# Mutating a nanobody against FlgN

The target is the flagellar protein FlgN from Sphingomonas.

Target sequence: MSEMVLDRLIASQESLIAALDGDEAEAIEQALTGFAEAIGGLKGVAGWRDAPSVVTRVTHALQLAEAARIRTVYLADRPRRQIERLTAAGSGRVAAGLAYGRNGMMRA

Starting nanobody, numbered sequentially along the chain: QVQLVESGGGSVQAGGSLRLSCAASGSISSIYAFGWFRQAPGKEREGVAALYSLSGITYYADSVKGRFTVSLDNAKNTVYLQMNSLKPEDTALYYCAAREPSLVGGRGFGPEDYWGQGTQVTVSA

The two are predicted to dock like this:
């Protein structure tokens, strides 16, 4: 049972990350609702087993939570010129999750 | 560490089909998303398809929607790209990529993600 609840949480976090990468307000709002429901499911678990399958899932979920947090911070702090560039270009939108170097962060 | 090995590339006539495979090995439990990217000579690498591991969410570039399908076989830890109705403009080196969660605020796949060596797809008119 605890693995199933954690898998639902992880899936909701994947959806949230996808929505944040797509930067679409409606998708983000829907994903946040799903995430909140998944968090609520954690409160229904009577006890947590100290098993490798649970530890692995909790570790993964914590990493995904941080990945989502970082994306939220970057969207909030994005410079005005980024918006102006996208508006001026007007075309070539890449679907969420398919971007490669889109935000100007090329790692090597 | 995660290793990705692509296979299934080759030459085909327009209208034909190919299925690319990407076998993943190593610490794959840390991976939450896979992607297929392609790069034609003289062009920038572009996203083709992506799949989120547990949710099963998929994304496709507009140019391949309806023709390409990405999938994951968890038992074999292998990601597939089924490419149907191939066109000469699909000619490119195709790469598989995999992502762990990142503490750096960049969005999208980049050089620090896991990448395969690439497999060539050539579509003749």

All structures and binding effects here are predictions from computer-generated interfaces, not measurements.

## Step 1: I57K and L103K

Problem: Would the I57K/L103K variant be preferred over the baseline, the best design so far, for engaging the target?

Solution: No, the baseline is predicted to bind far better. The binder's Ile57 (CDR2) rests against target Ser15, and its Leu103 (CDR3) against target Glu66 and Ile70. With both lysines, no reliable pose emerges. Charge may suit these packing sites poorly, but neither mutation is isolated.

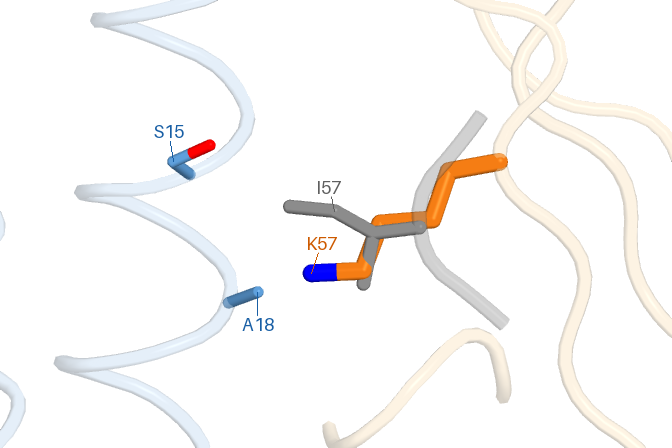
I57K near target Ser15 and Ala18, with the old side chain gray, the new one orange and target residues blue. Only one of the repeated predictions is pictured each time, with dashes for its possible hydrogen bonds; the text follows the consensus of the predictions, so the two can differ.

## Step 2: G105D and R107E

Problem: What happens to binding if we go with G105D and R107E?

Solution: Predicted binding gets much weaker. In the baseline's CDR3, Gly105 grazes the target, while Arg107 lies against target Asp21 and hydrogen-bonds to its backbone. The variant has no convincing pose, perhaps because two new carboxylates repel that aspartate.

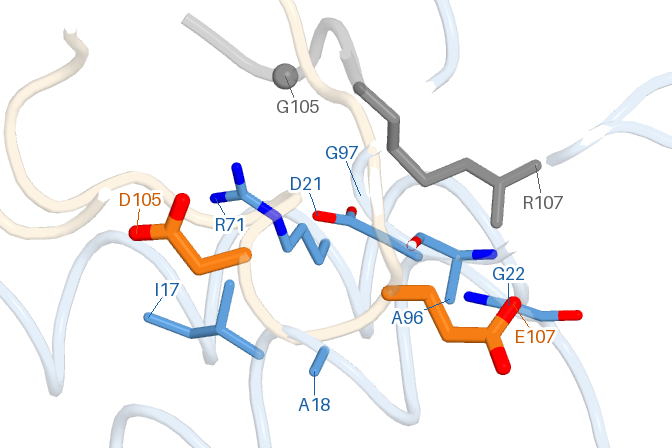
R107E and G105D laid onto the earlier pose, near target Asp21, Gly22 and Arg71.

## Step 3: Y32W and S102R

Problem: Do Y32W and S102R compromise recognition of the target?

Solution: Yes, predicted recognition is severely compromised. The binder's Tyr32 (CDR1) contacts target Ile17 and Leu64 and hydrogen-bonds to target Arg71, while its Ser102 (CDR3) only brushes the surface. Either larger replacement could crowd the interface, though no dependable pose is available to show it.

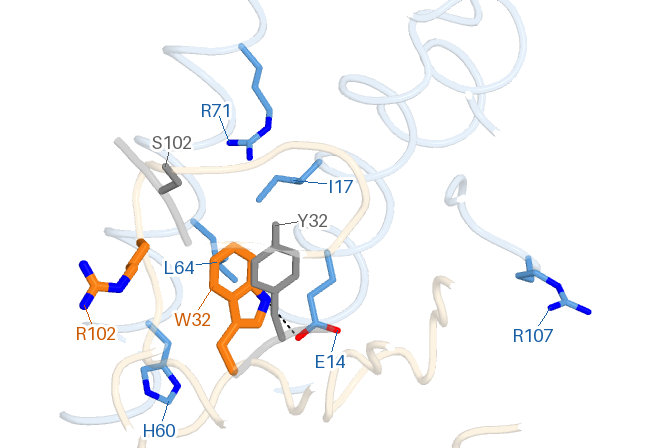
Y32W and S102R near target Ile17, Leu64 and Arg71.

## Step 4: L103V

Problem: In which direction does L103V push binding?

Solution: Upward, by prediction, so this becomes the baseline. Binder Leu103 contacts target Glu66 and Ile70, whereas valine has no steady partner. The pose moves, and the binder's framework residues Phe37 and Arg45 lose their packing against target Tyr100, with Phe37 also leaving target Leu98. These losses do not explain the gain; a shorter side chain may let CDR3 settle differently.

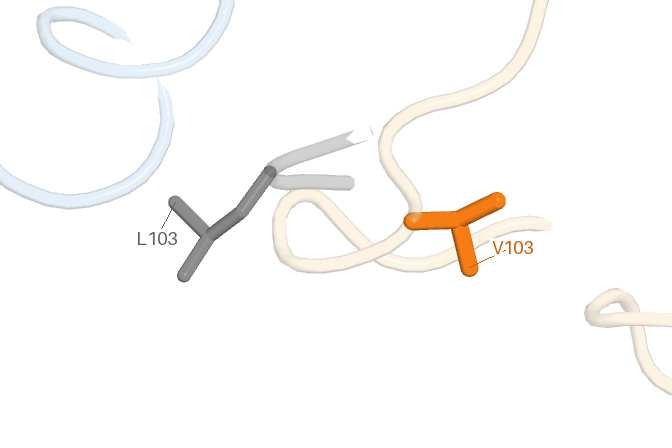
L103V with the old binder laid onto the new pose and no target residue close enough to draw.

## Step 5: A33R and G106R

Problem: Is the A33R/G106R version a better binder than the baseline?

Solution: Yes, it is predicted to be better, and both mutations are kept. Binder position 33 (CDR1) makes no steady contact before or after. In CDR3, Arg106 skims target Asp21 and Tyr100, where glycine had no stable contact. The pose shifts, and binder Tyr32 gains packing on target Glu14. Positive charge may complement this acidic region, but neither arginine can be credited alone.

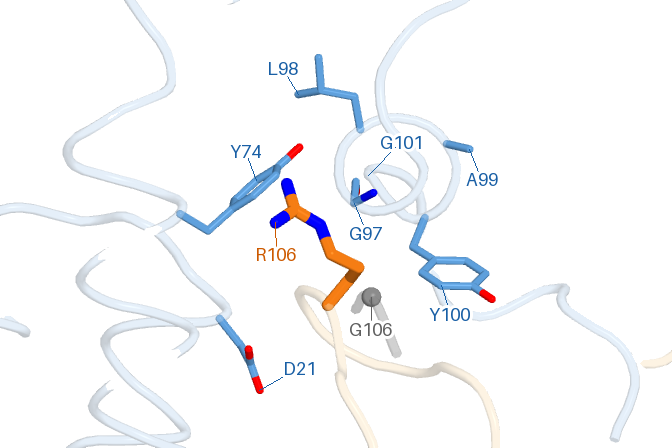
G106R near target Asp21, Tyr74 and Tyr100.

## Step 6: I31M and D113S

Problem: Explain what I31M and D113S do to binding.

Solution: They enhance predicted binding and both join the baseline. Binder residue 31 (CDR1) only grazes target His60 either way, and residue 113 (CDR3) has no steady contact, so the effect looks indirect.

The pose shifts, and the binder's Arg99 forms a salt bridge with target Asp21. Its Pro101 trades packing on target His60 and Gln63 for a backbone hydrogen bond to target Arg71, which binder Val104 now also contacts.

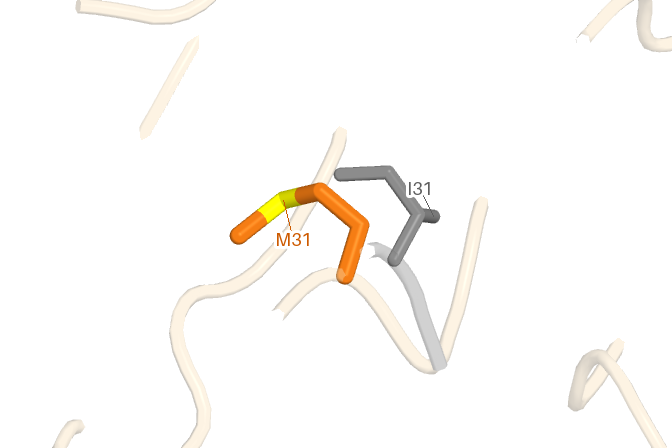
I31M, with no target residue close enough to draw.

## Step 7: V104W

Problem: Would the V104W variant be preferred over the baseline?

Solution: No, the baseline is predicted to bind better. Binder Val104 sits against target Arg71 and Tyr74. Tryptophan keeps both, reaches target Ile70 and hydrogen-bonds to target Asp21. However, three binder backbone hydrogen bonds disappear: from Pro101 and Val103 to target Arg71, and from Gly105 to target Asp21. The bulky ring seems to cost more in loop placement than it adds in contact.

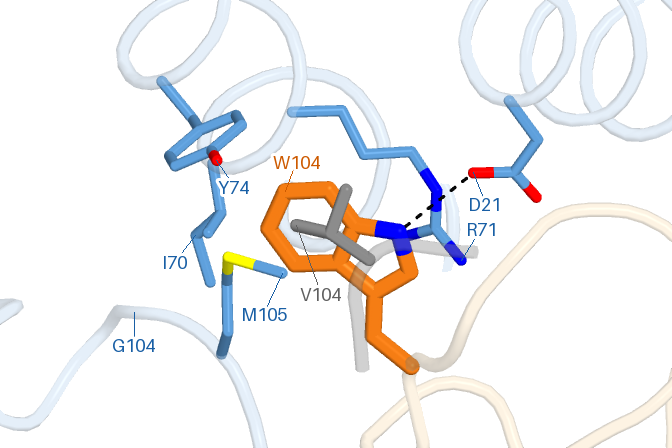
V104W near target Asp21, Ile70, Arg71 and Tyr74.

## Step 8: Y52R and V104G

Problem: What happens to binding with Y52R and V104G?

Solution: It is predicted to weaken sharply, with no trustworthy pose. The binder loses both the Tyr52 ring (CDR2), which covers target Glu14 and Ala18, and the Val104 side chain against target Arg71 and Tyr74. Either loss could be responsible.

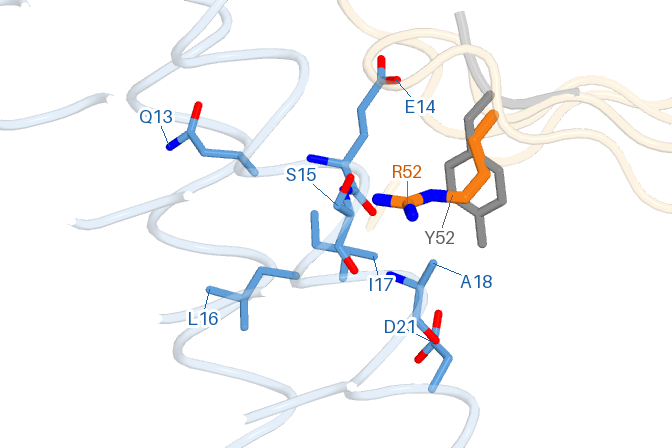
Y52R laid onto the earlier pose, near target Glu14, Ala18 and Asp21.

## Step 9: I57R

Problem: Does I57R compromise recognition of the target?

Solution: Yes, predicted recognition suffers badly. Binder Ile57 nestles against target Ser15, and arginine alone is enough to leave no credible pose. The site probably favors isoleucine's compact, branched shape over a long, charged chain.

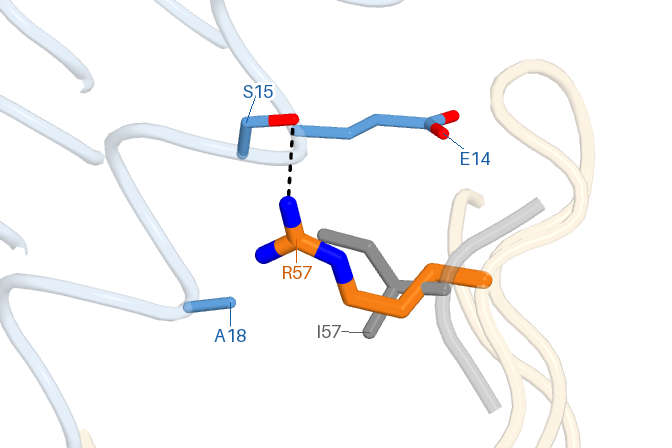
I57R near target Glu14, Ser15 and Ala18.

## Step 10: S30D and G105F

Problem: In which direction do S30D and G105F push binding?

Solution: Steeply downward, in the prediction. Binder residue 30 (CDR1) stays marginal, near target His60. Binder Phe105 contacts target Ile70 but lacks glycine's backbone hydrogen bond to target Asp21. The pose shifts, and binder Pro101 and Val103 lose their bonds to target Arg71. The loop may need glycine's flexibility, although S30D could contribute.

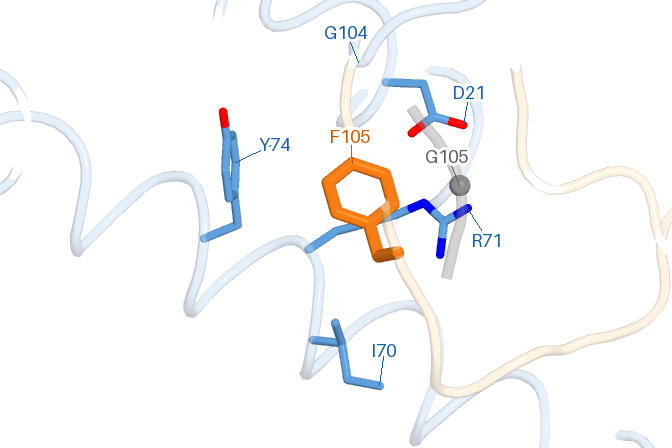
G105F with the old binder laid onto the new pose, near target Asp21, Ile70 and Arg71.

## Step 11: Y32G and Y59P

Problem: Is the Y32G/Y59P version a better binder than the baseline?

Solution: No, it is predicted to be far poorer and finds no reliable pose. Glycine removes the binder's Tyr32 ring from target Glu14, Ile17 and Leu64. Binder Tyr59 (CDR2) only brushes target Ala18, but proline could distort its strand. The two effects cannot be separated.

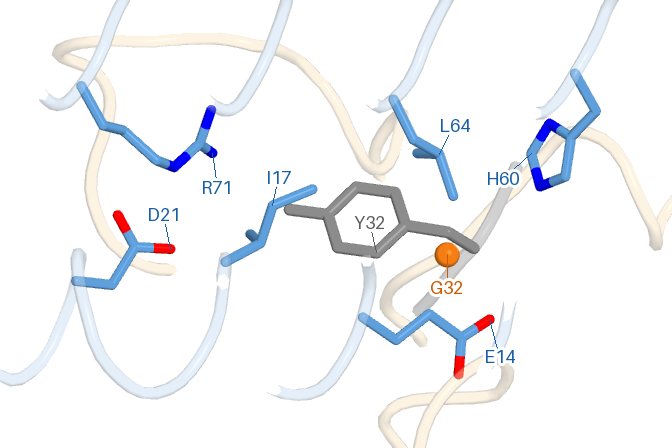
Y32G laid onto the earlier pose, near target Glu14, Ile17 and Leu64.

## Step 12: I57F and P101T

Problem: Explain what I57F and P101T do to binding.

Solution: They greatly impair predicted binding, leaving no convincing pose. Phenylalanine may fit poorly where binder Ile57 meets target Ser15. Threonine may loosen CDR3, where rigid Pro101 contacts target Leu64 and bonds through its backbone to target Arg71.

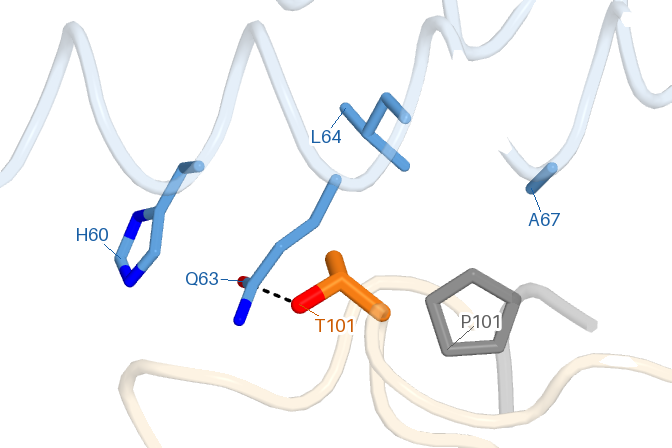
P101T near target His60, Gln63, Leu64 and Ala67.

## Step 13: S53K and P101E

Problem: Would the S53K/P101E variant be preferred over the baseline?

Solution: No, the baseline is expected to bind far better. Binder position 53 (CDR2) just grazes target Glu14 either way. Binder Glu101 keeps target Leu64, adds target Gln63 and hydrogen-bonds to target His60, but lacks proline's bond to target Arg71. Binder Val104 also leaves that arginine, and binder Gly105 releases target Asp21. The new contacts apparently cannot replace these anchors.

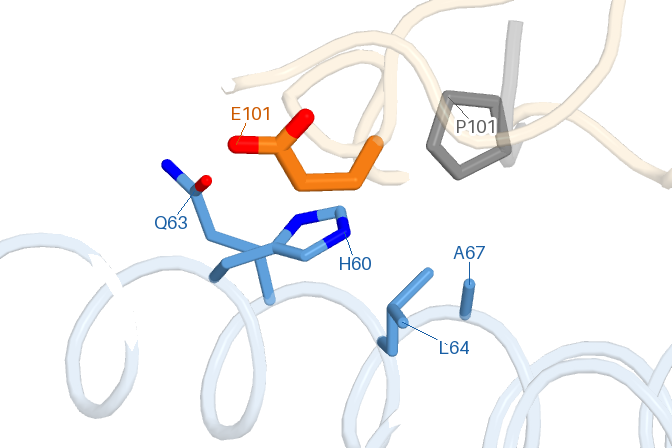
P101E near target His60, Gln63 and Leu64.

## Step 14: V103Y

Problem: What happens to binding if we go with V103Y?

Solution: Predicted binding gets weaker. Binder Val103 bonds through its backbone to target Arg71, while tyrosine holds no steady contact. The pose shifts, and binder Pro101 and Gly105 lose their backbone bonds too. Together with L103V, this suggests that a small side chain helps seat the loop.

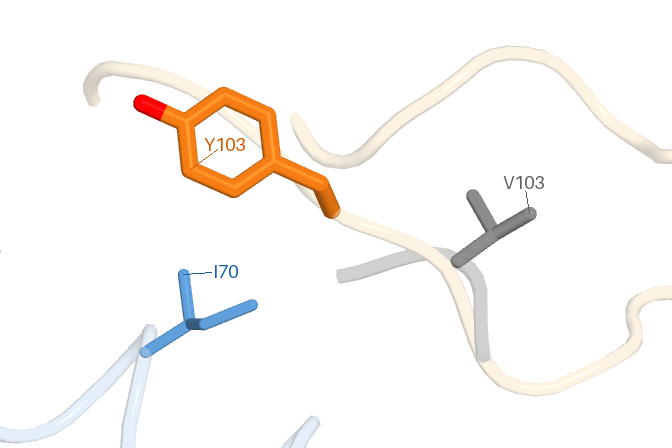
V103Y with the old binder laid onto the new pose, near target Ile70.

## Step 15: I57L and R107Y

Problem: Do I57L and R107Y compromise recognition of the target?

Solution: Yes, severely, according to the prediction. Binder Leu57 loses isoleucine's contact with target Ser15 and merely skims target Ala18. Binder Tyr107 rests on that alanine but cannot replace arginine's salt bridge to target Glu24. The bond from binder Gly105 to target Asp21 also goes. Both mutations may contribute.

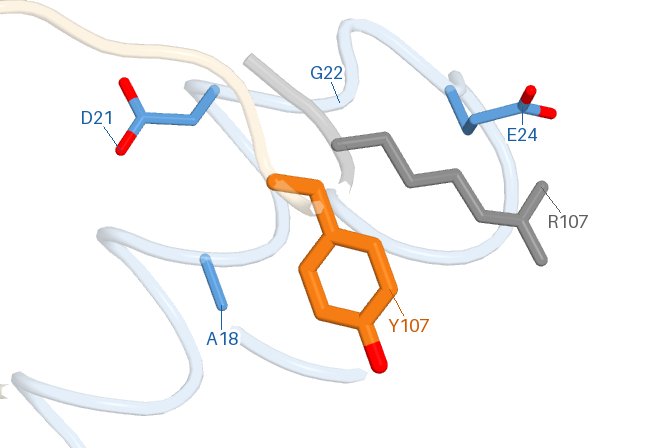
R107Y near target Ala18, Asp21 and Glu24.

## Step 16: P101E and R107I

Problem: In which direction do P101E and R107I push binding?

Solution: Far downward, by prediction, with no dependable pose. The binder gives up both the proline that bonds to target Arg71 and the arginine that pairs with target Glu24, plausibly unmooring CDR3 at two points.

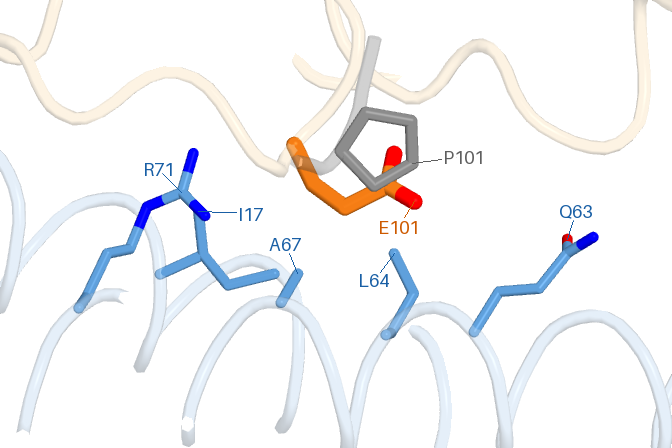
P101E laid onto the earlier pose, near target Gln63, Leu64 and Arg71.

## Step 17: L54V and V104T

Problem: Is the L54V/V104T version a better binder than the baseline?

Solution: No, it is predicted to be much poorer. Binder Val54 (CDR2) retains leucine's packing on target Asp7, Ile10 and Ala11 and its backbone bond to target Glu14. Binder Thr104, though valine-sized, loses target Arg71 and Tyr74. Its polar hydroxyl is the likelier cause, but the mutation is not isolated.

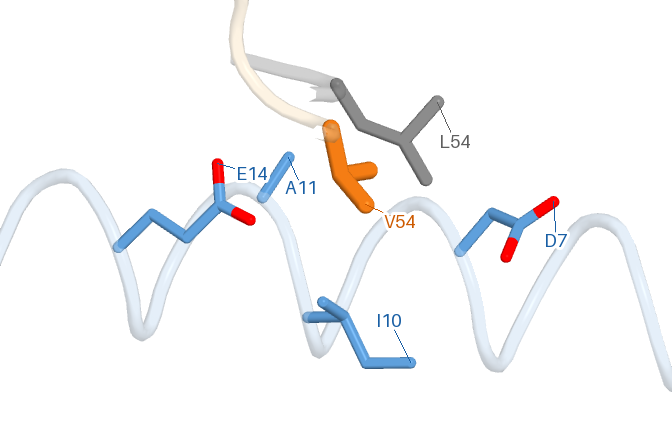
L54V with the old binder laid onto the new pose, near target Asp7, Ile10, Ala11 and Glu14.

## Step 18: Y52V

Problem: Explain what Y52V does to binding.

Solution: It strongly impairs predicted binding. Binder Tyr52 spans target Glu14 and Ala18, while valine reaches only the glutamate. Elsewhere, binder Tyr32 leaves target Leu64, binder Ser55 loses a hydrogen bond to target Glu14, and binder Arg99 loses its bridge to target Asp21. The ring seems to brace the wider interface.

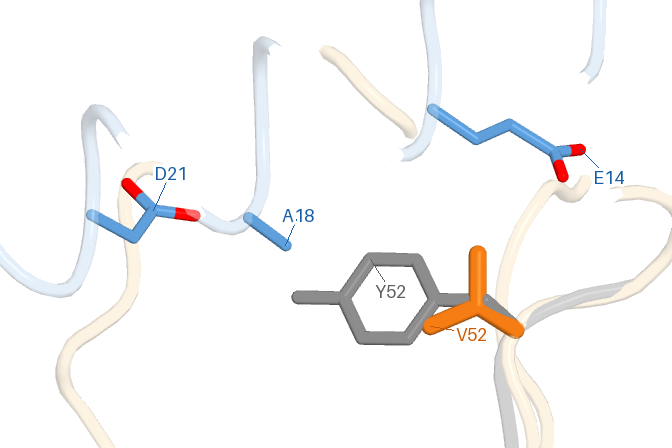
Y52V near target Glu14, Ala18 and Asp21.

## What this target wants

The best design carries I31M, A33R, L103V, G106R and D113S. It has a confidently modelled interface and is predicted to bind far better than the start.

Final sequence: QVQLVESGGGSVQAGGSLRLSCAASGSISSMYRFGWFRQAPGKEREGVAALYSLSGITYYADSVKGRFTVSLDNAKNTVYLQMNSLKPEDTALYYCAAREPSVVGRRGFGPESYWGQGTQVTVSA

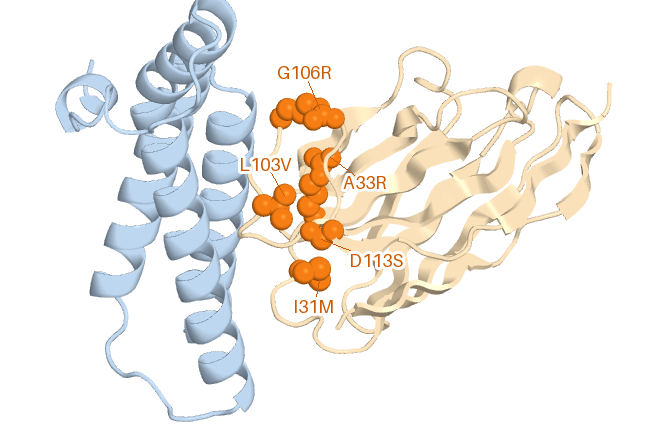
The final complex, with the target pale blue, the binder pale orange and side chains that differ from the start as orange spheres.

Along the target's helix from Asp7 to Ala18, the predictions favor close packing by the binder's aromatic Tyr32 and Tyr52 and aliphatic Leu54 and Ile57, with binder Ser55 hydrogen-bonding to target Glu14. Single mutations support Tyr52 and Ile57 most directly.

In CDR3, they favor arginines at 99 and 107 opposite target Asp21 and Glu24. Between these, rigid Pro101, small Val103 and flexible Gly105 supply backbone bonds to target Arg71 and Asp21, while compact, nonpolar Val104 meets target Arg71 and Tyr74.

The predictions disfavor arginine at binder position 57, shrinking Tyr52, and large rings at 103 or 104. On less direct evidence from paired mutations, they also disfavor replacing binder Tyr32, Pro101, Gly105 or Arg107. Extra side-chain contact appears to be a poor trade whenever it costs CDR3 its backbone hydrogen bonds.